# Substitutions in a nanobody against a MerR family regulator

The site posed a problem of mixed chemistry: a helical surface on which hydrophobic side chains lay among glutamates, arginines and a lysine, so that a binder had to cover nonpolar patches while accommodating both kinds of charge. The target was a MerR family transcriptional regulator from Frankiaceae. All structures and outcomes were computational predictions, untested by experiment.

Target: MSTIRRDESHPGLIRRNALQIGEVAERVGLSLRTVRYYEEAGLLVPTGRTPGGFRLYDDDAVDRLLLIKKMKPLGFTLEEMRSLLTVRDELADPGLTAQRRVELRERLRTWAVLAEQKLAALREQAGVAEDFVVGLHGDVERSRAGSDDPHGQPGQSAQQGRPSQVDDQQAQ

Starting nanobody: EVQLVESGGGLVQAGESLRLSCAASGSIPRLVIMGWYRQPPGKQREGVAAIISDGVRIYAESVKGRFAISKANAKNTVYLQMNSLRPEDTAVYYCKVLNVFESYWGQGTQVTVSS

Predicted structure:
Amino acid sequence: MSTIRRDESHPGLIRRNALQIGEVAERVGLSLRTVRYYEEAGLLVPTGRTPGGFRLYDDDAVDRLLLIKKMKPLGFTLEEMRSLLTVRDELADPGLTAQRRVELRERLRTWAVLAEQKLAALREQAGVAEDFVVGLHGDVERSRAGSDDPHGQPGQSAQQGRPSQVDDQQAQ
Amino acid sequence: EVQLVESGGGLVQAGESLRLSCAASGSIPRLVIMGWYRQPPGKQREGVAAIISDGVRIYAESVKGRFAISKANAKNTVYLQMNSLRPEDTAVYYCKVLNVFESYWGQGTQVTVSS
Repeated sequence: MSTIRRDESHPGLIRRNALQIGEVAERVGLSLRTVRYYEEAGLLVPTGRTPGGFRLYDDDAVDRLLLIKKMKPLGFTLEEMRSLLTVRDELADPGLTAQRRVELRERLRTWAVLAEQKLAALREQAGVAEDFVVGLHGDVERSRAGSDDPHGQPGQSAQQGRPSQVDDQQAQ
Repeated sequence: EVQLVESGGGLVQAGESLRLSCAASGSIPRLVIMGWYRQPPGKQREGVAAIISDGVRIYAESVKGRFAISKANAKNTVYLQMNSLRPEDTAVYYCKVLNVFESYWGQGTQVTVSS
């Protein structure tokens, strides 16, 4: 017979995934100002209020913000993000006609195409940035090697230049 | 306010060719997919061919090797070259273009292929 156990933190409280805006912001790793911006833009809708009048949000709100957070680095506009969120909401409607579902599926395909193009552009930019960082590391190594051995003793500076340790410091 | 204008339909004999074109009367931002649908007599509307903004082309199995889709990006114009036409290709052909916000339909052009 297990010990009878009440919720000792608050015996009458029912947990319903009720989050205030600060907790939502913390969970998704966004500033409070950013979350309020998306709410004011209509991308996030509260599900209730506390007795004190503070807005409450559920896990669906967290999931929406995580999706928005993924779209923002790809350069999607607020209007584009709203369009995708609307499509996803409409597809979840059990009253959706077969014809409307086909139309929305076609629209999701345009989203996939556009997102792939934006991802490819980001990958190209990341390659350019990597080349710059490699170049900087090369510049650092040349500044040390040039001062180490003016007298022509081969290999001496190379033995001290355990370059793997420099890599480890640069790896973030 | 934006209208899609189809042209190039008509009556032809089996084995002949037609070229359909579809041009927008105004500006449609950031088109992603442009394509053709058809509605044969007494049947549901079906996809025929599409071209995606990255240049990928998609065809219905029934038209592969006979039809070719292309576009002129500067004019927001899409073309459908229809070769080796068959009586079962008889339909109203509709242009459709879409972006992430909405889709646009043409009013349709009749293609009739006689045996």

Numbering ran sequentially along each chain, without an antibody scheme. Each step modified the reference, the best design so far.

## Step 1

For asparagine 99 to leucine with valine 100 to arginine, both in CDR3, predicted affinity was severely compromised. No reliable complex emerged. Val100 had nestled against the target's Thr110, Trp111 and Leu114, probably a poor home for a long, charged side chain.

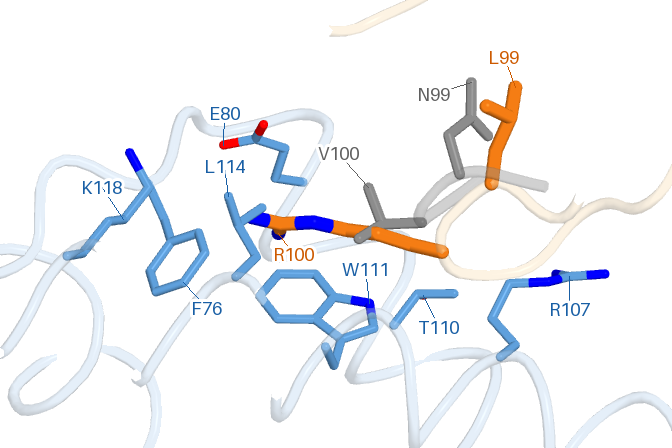
Arg100 and Leu99 overlaid on the earlier pose near target Thr110, Trp111 and Leu114, with old side chains gray, new ones orange and target residues blue. Dashes in these pictures mark polar contacts in a single prediction; the description keeps to bonds found in a majority of the models.

## Step 2

The form with isoleucine 33 to tyrosine (CDR1) and valine 100 to leucine performed far worse than the reference in prediction. Its placement was uncertain. Ile33 had rested against the target's Arg109 and Thr110; either larger replacement might have crowded the helix.

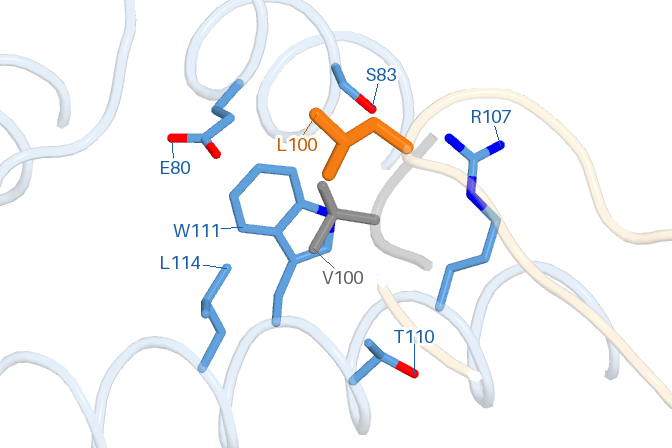
Valine 100 to leucine near target Thr110, Trp111 and Leu114.

## Step 3

Isoleucine 52 to leucine with isoleucine 58 to glutamate, both in CDR2, yielded a firmer predicted grip. Leu52 kept the contact with target Val113, while position 58, previously unengaged, formed a salt bridge with target Arg109, a plausible source of the gain. Both were carried forward.

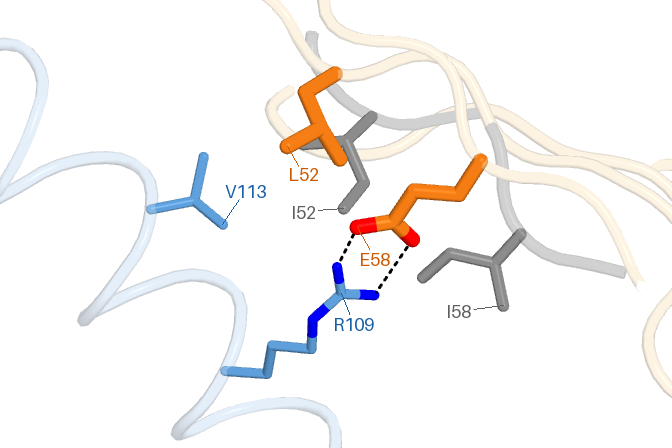
Leu52 and Glu58 with target Val113 and Arg109.

## Step 4

The variant with arginine 30 to tyrosine (CDR1) and serine 53 to glycine (CDR2) was predicted to bind worse, and was dropped. Arg30's salt bridge to target Glu80 and Ser53's hydrogen bond to target Gln117 gave way to glancing contacts, apparently without compensation.

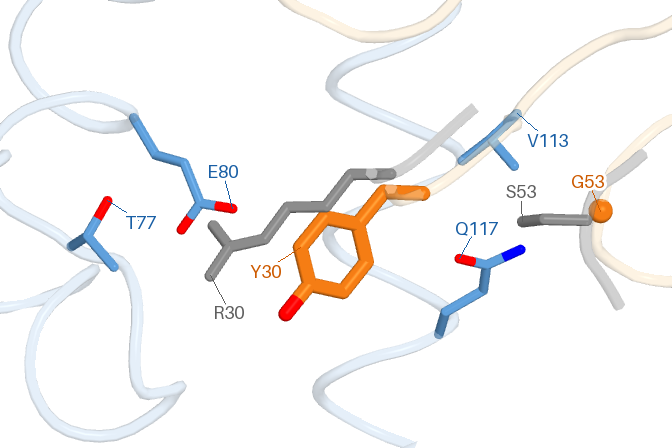
Tyr30 and Gly53 near target Glu80 and Gln117.

## Step 5

In this binder, leucine 98 to aspartate (CDR3) boosted predicted binding and was kept. Leu98 had leaned on the target's Glu106 and Thr110; aspartate instead paired with target Arg107. Binder Val32 also reached target Leu114, while framework Tyr37 lost its hydrogen bond to Glu106, suggesting a wider resettling of the interface.

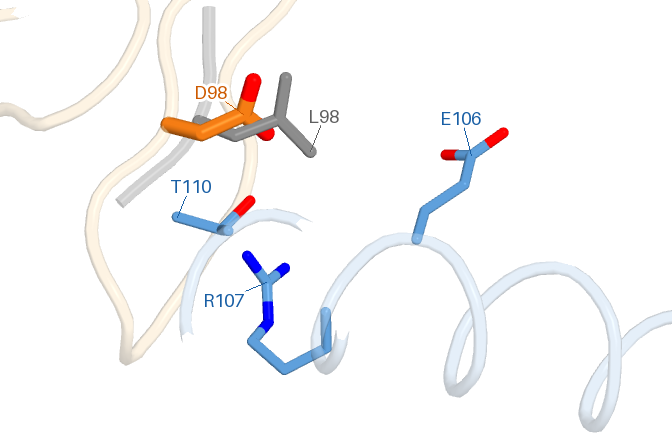
Leucine 98 to aspartate among target Glu106, Arg107 and Thr110.

## Step 6

Isoleucine 33 to aspartate with aspartate 98 to tyrosine was predicted to leave the nanobody much less able to bind. No dependable arrangement was found. The pair put a charge where Ile33 had met target Thr110 and Val113, and removed the partner of target Arg107; either could have hurt.

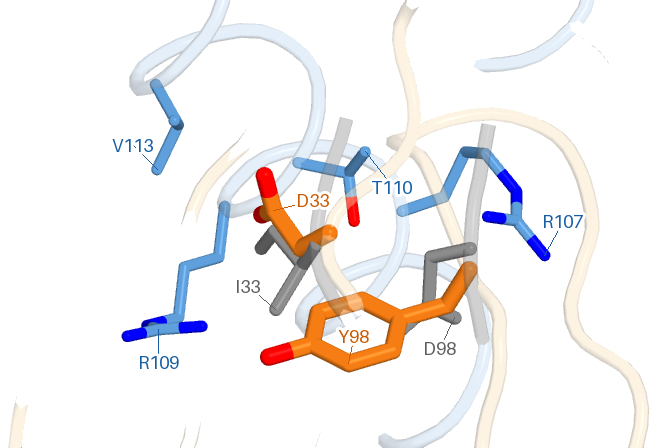
Asp33 and Tyr98 overlaid on the earlier pose near target Arg107, Thr110 and Val113.

## Step 7

For serine 53 to isoleucine with aspartate 54 to asparagine, predicted affinity improved, and the pair entered the reference. Position 53 exchanged its hydrogen bond to target Gln117 for packing against that residue, while position 54 largely withdrew from it. Nonpolar contact evidently could serve beside this glutamine.

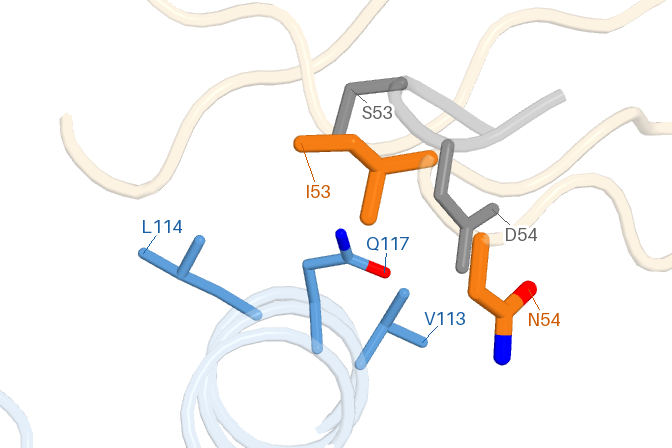
Ile53 and Asn54 near target Gln117.

## Step 8

The form with leucine 31 to phenylalanine (CDR1) and aspartate 98 to leucine performed worse than the reference in prediction. Neither residue at 31 engaged the target. Leu98 regained its old contacts, but binder Asn99 lost a backbone hydrogen bond to target Arg107, and the Arg30 salt bridge vanished. This agreed with step 5, although Asp98 itself had by now been making only faint contact.

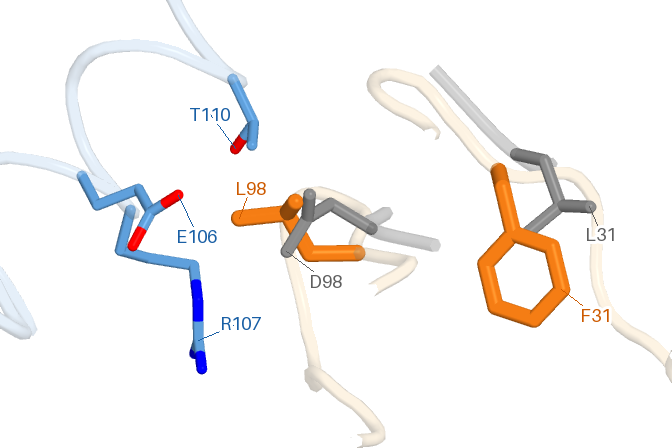
Leu98 and Phe31, with target Glu106, Arg107 and Thr110.

## Step 9

Valine 100 to aspartate with glutamate 102 to arginine (CDR3) yielded a far weaker predicted grip. The binder could not be placed reliably. Aspartate brought charge to the target's hydrophobic patch, and Arg102 may have been repelled by target Arg107, with which Glu102 had shared a backbone hydrogen bond.

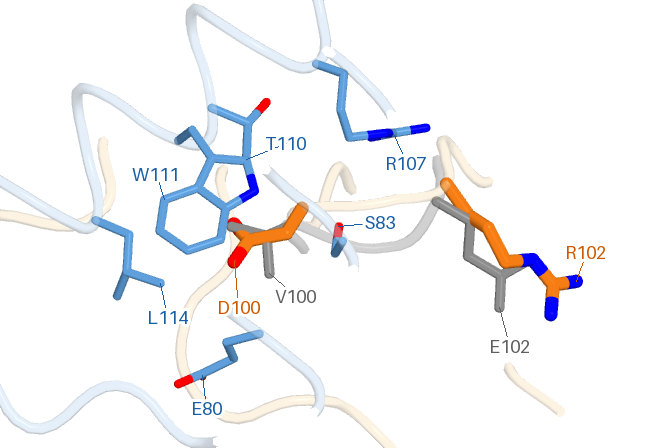
Asp100 and Arg102 overlaid on the earlier pose near target Arg107, Trp111 and Leu114.

## Step 10

The variant with arginine 30 to aspartate, asparagine 99 to threonine and glutamate 102 to glycine was predicted to bind better, and became the reference. Position 30 switched its salt bridge from target Glu80 to target Lys118 and touched Leu114, despite the like charge of Glu80 nearby. However, positions 99 and 102 lost their backbone hydrogen bonds to target Arg107, Glu58 lost its salt bridge and Ile33 its packing. The contacts did not fully explain the gain.

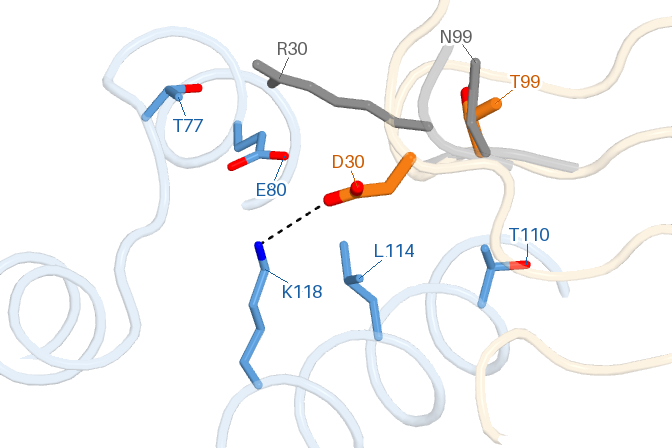
Asp30 and Thr99 near target Glu80, Thr110, Leu114 and Lys118.

## Step 11

Aspartate 30 to tyrosine with valine 32 to glutamate (CDR1) sharply reduced predicted binding. No trustworthy complex formed. Tyrosine could not replace the salt bridge to target Lys118, and glutamate presumably suited the target's Thr110, Val113 and Leu114 poorly compared with valine.

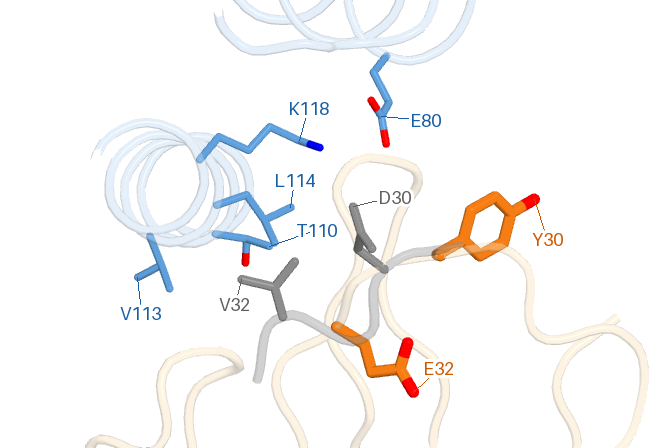
Tyr30 and Glu32 near target Val113, Leu114 and Lys118.

## Step 12

Aspartate 98 to glycine with phenylalanine 101 to isoleucine (CDR3) was expected to leave the nanobody far less able to bind. Phe101 had covered the target's Glu79, Glu80 and Ser83; isoleucine missed Ser83, though it made a backbone hydrogen bond to Arg107. Position 98 only grazed target Thr110, before and after. Losing the broad ring or loosening the loop with glycine might have been responsible.

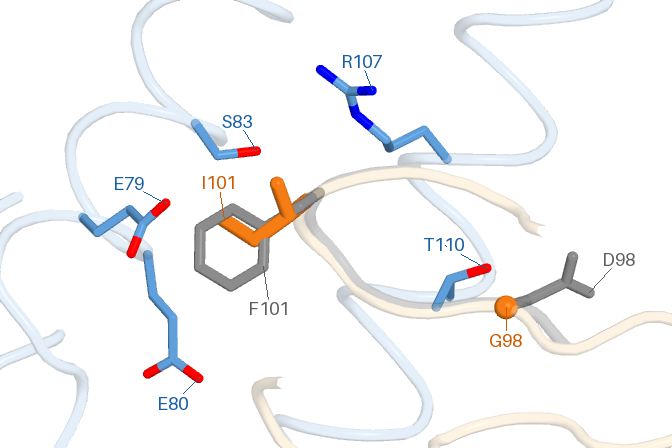
Ile101 and Gly98 near target Glu79, Glu80, Ser83 and Thr110.

## Step 13

For aspartate 98 to glutamate with valine 100 to isoleucine, predicted affinity was essentially unaltered, so the reference stayed. Ile100 preserved valine's contacts and added target Glu80. Glu98 hydrogen-bonded to target Thr110 but approached the like charge of Glu106, effects that may have cancelled.

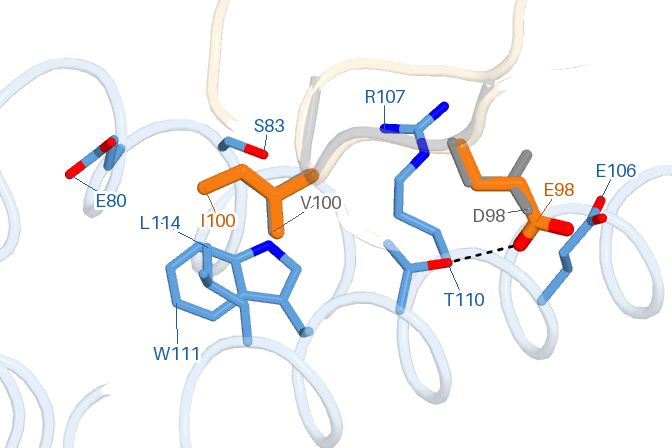
Ile100 and Glu98 near target Glu106, Thr110, Trp111 and Leu114.

## Step 14

The form with valine 100 to aspartate and phenylalanine 101 to histidine performed far worse in prediction. Its position on the target was unresolved. Both hydrophobic residues became polar, probably undermining their packing between target Glu80 and Leu114.

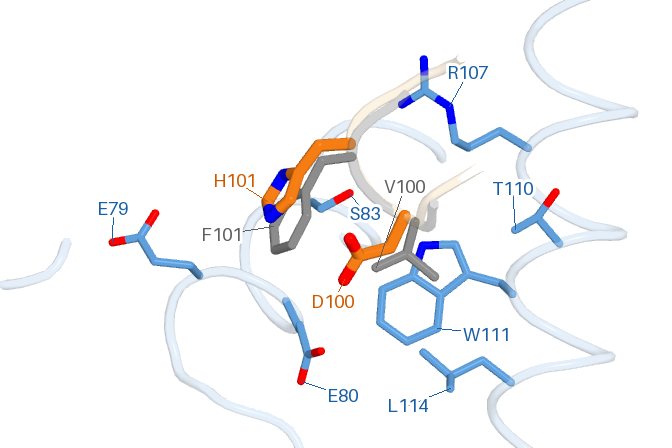
Asp100 and His101 overlaid on the earlier pose near target Glu80, Ser83, Trp111 and Leu114.

## Step 15

Isoleucine 53 to histidine with lysine 96 to valine (CDR3) yielded a much weaker predicted grip. His53 still lay against target Gln117, but position 96 lost its marginal contact with target Glu106, and binder Val32 left Leu114. These small changes did not explain so large a drop.

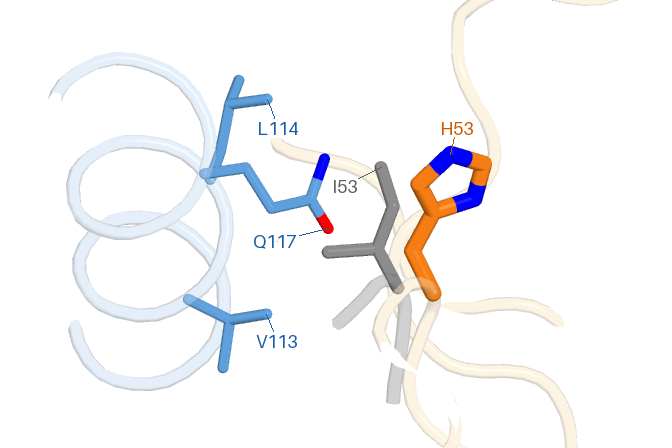
Isoleucine 53 to histidine near target Val113, Leu114 and Gln117.

## What the predictions favored

The best design came from step 10 and combined the substitutions of steps 3, 5, 7 and 10. Its interface was modelled with confidence, and its predicted binding far exceeded the starting nanobody's.

Final nanobody: EVQLVESGGGLVQAGESLRLSCAASGSIPDLVIMGWYRQPPGKQREGVAAILINGVREYAESVKGRFAISKANAKNTVYLQMNSLRPEDTAVYYCKVDTVFGSYWGQGTQVTVSS

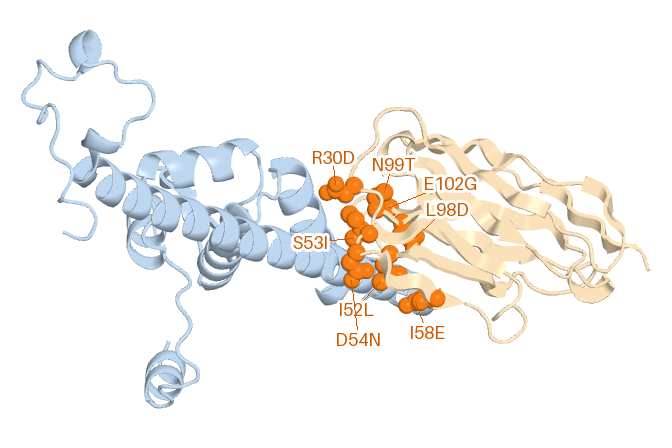
The final complex, with the target pale blue, the binder pale orange and side chains differing from the start as orange spheres.

The predictions favored a compact hydrophobic centre: valine, or perhaps isoleucine, at binder position 100 against target Thr110, Trp111 and Leu114, with its backbone bonded to Ser83. Beside it, Phe101 covered target Glu79, Glu80 and Ser83, while the aliphatic Val32, Leu52 and Ile53 lined the target helix from Thr110 to Gln117. Acidic residues were favored at the edges: Asp30 facing target Lys118, and Asp98, the only substitution tested alone, although its salt bridge did not persist.

Since the other substitutions came in groups, the warnings remained inferences. The predictions argued against charge at binder positions 32, 33 and 100, leucine at 98 or 100, tyrosine at 30, and replacing Phe101 with a smaller or more polar side chain.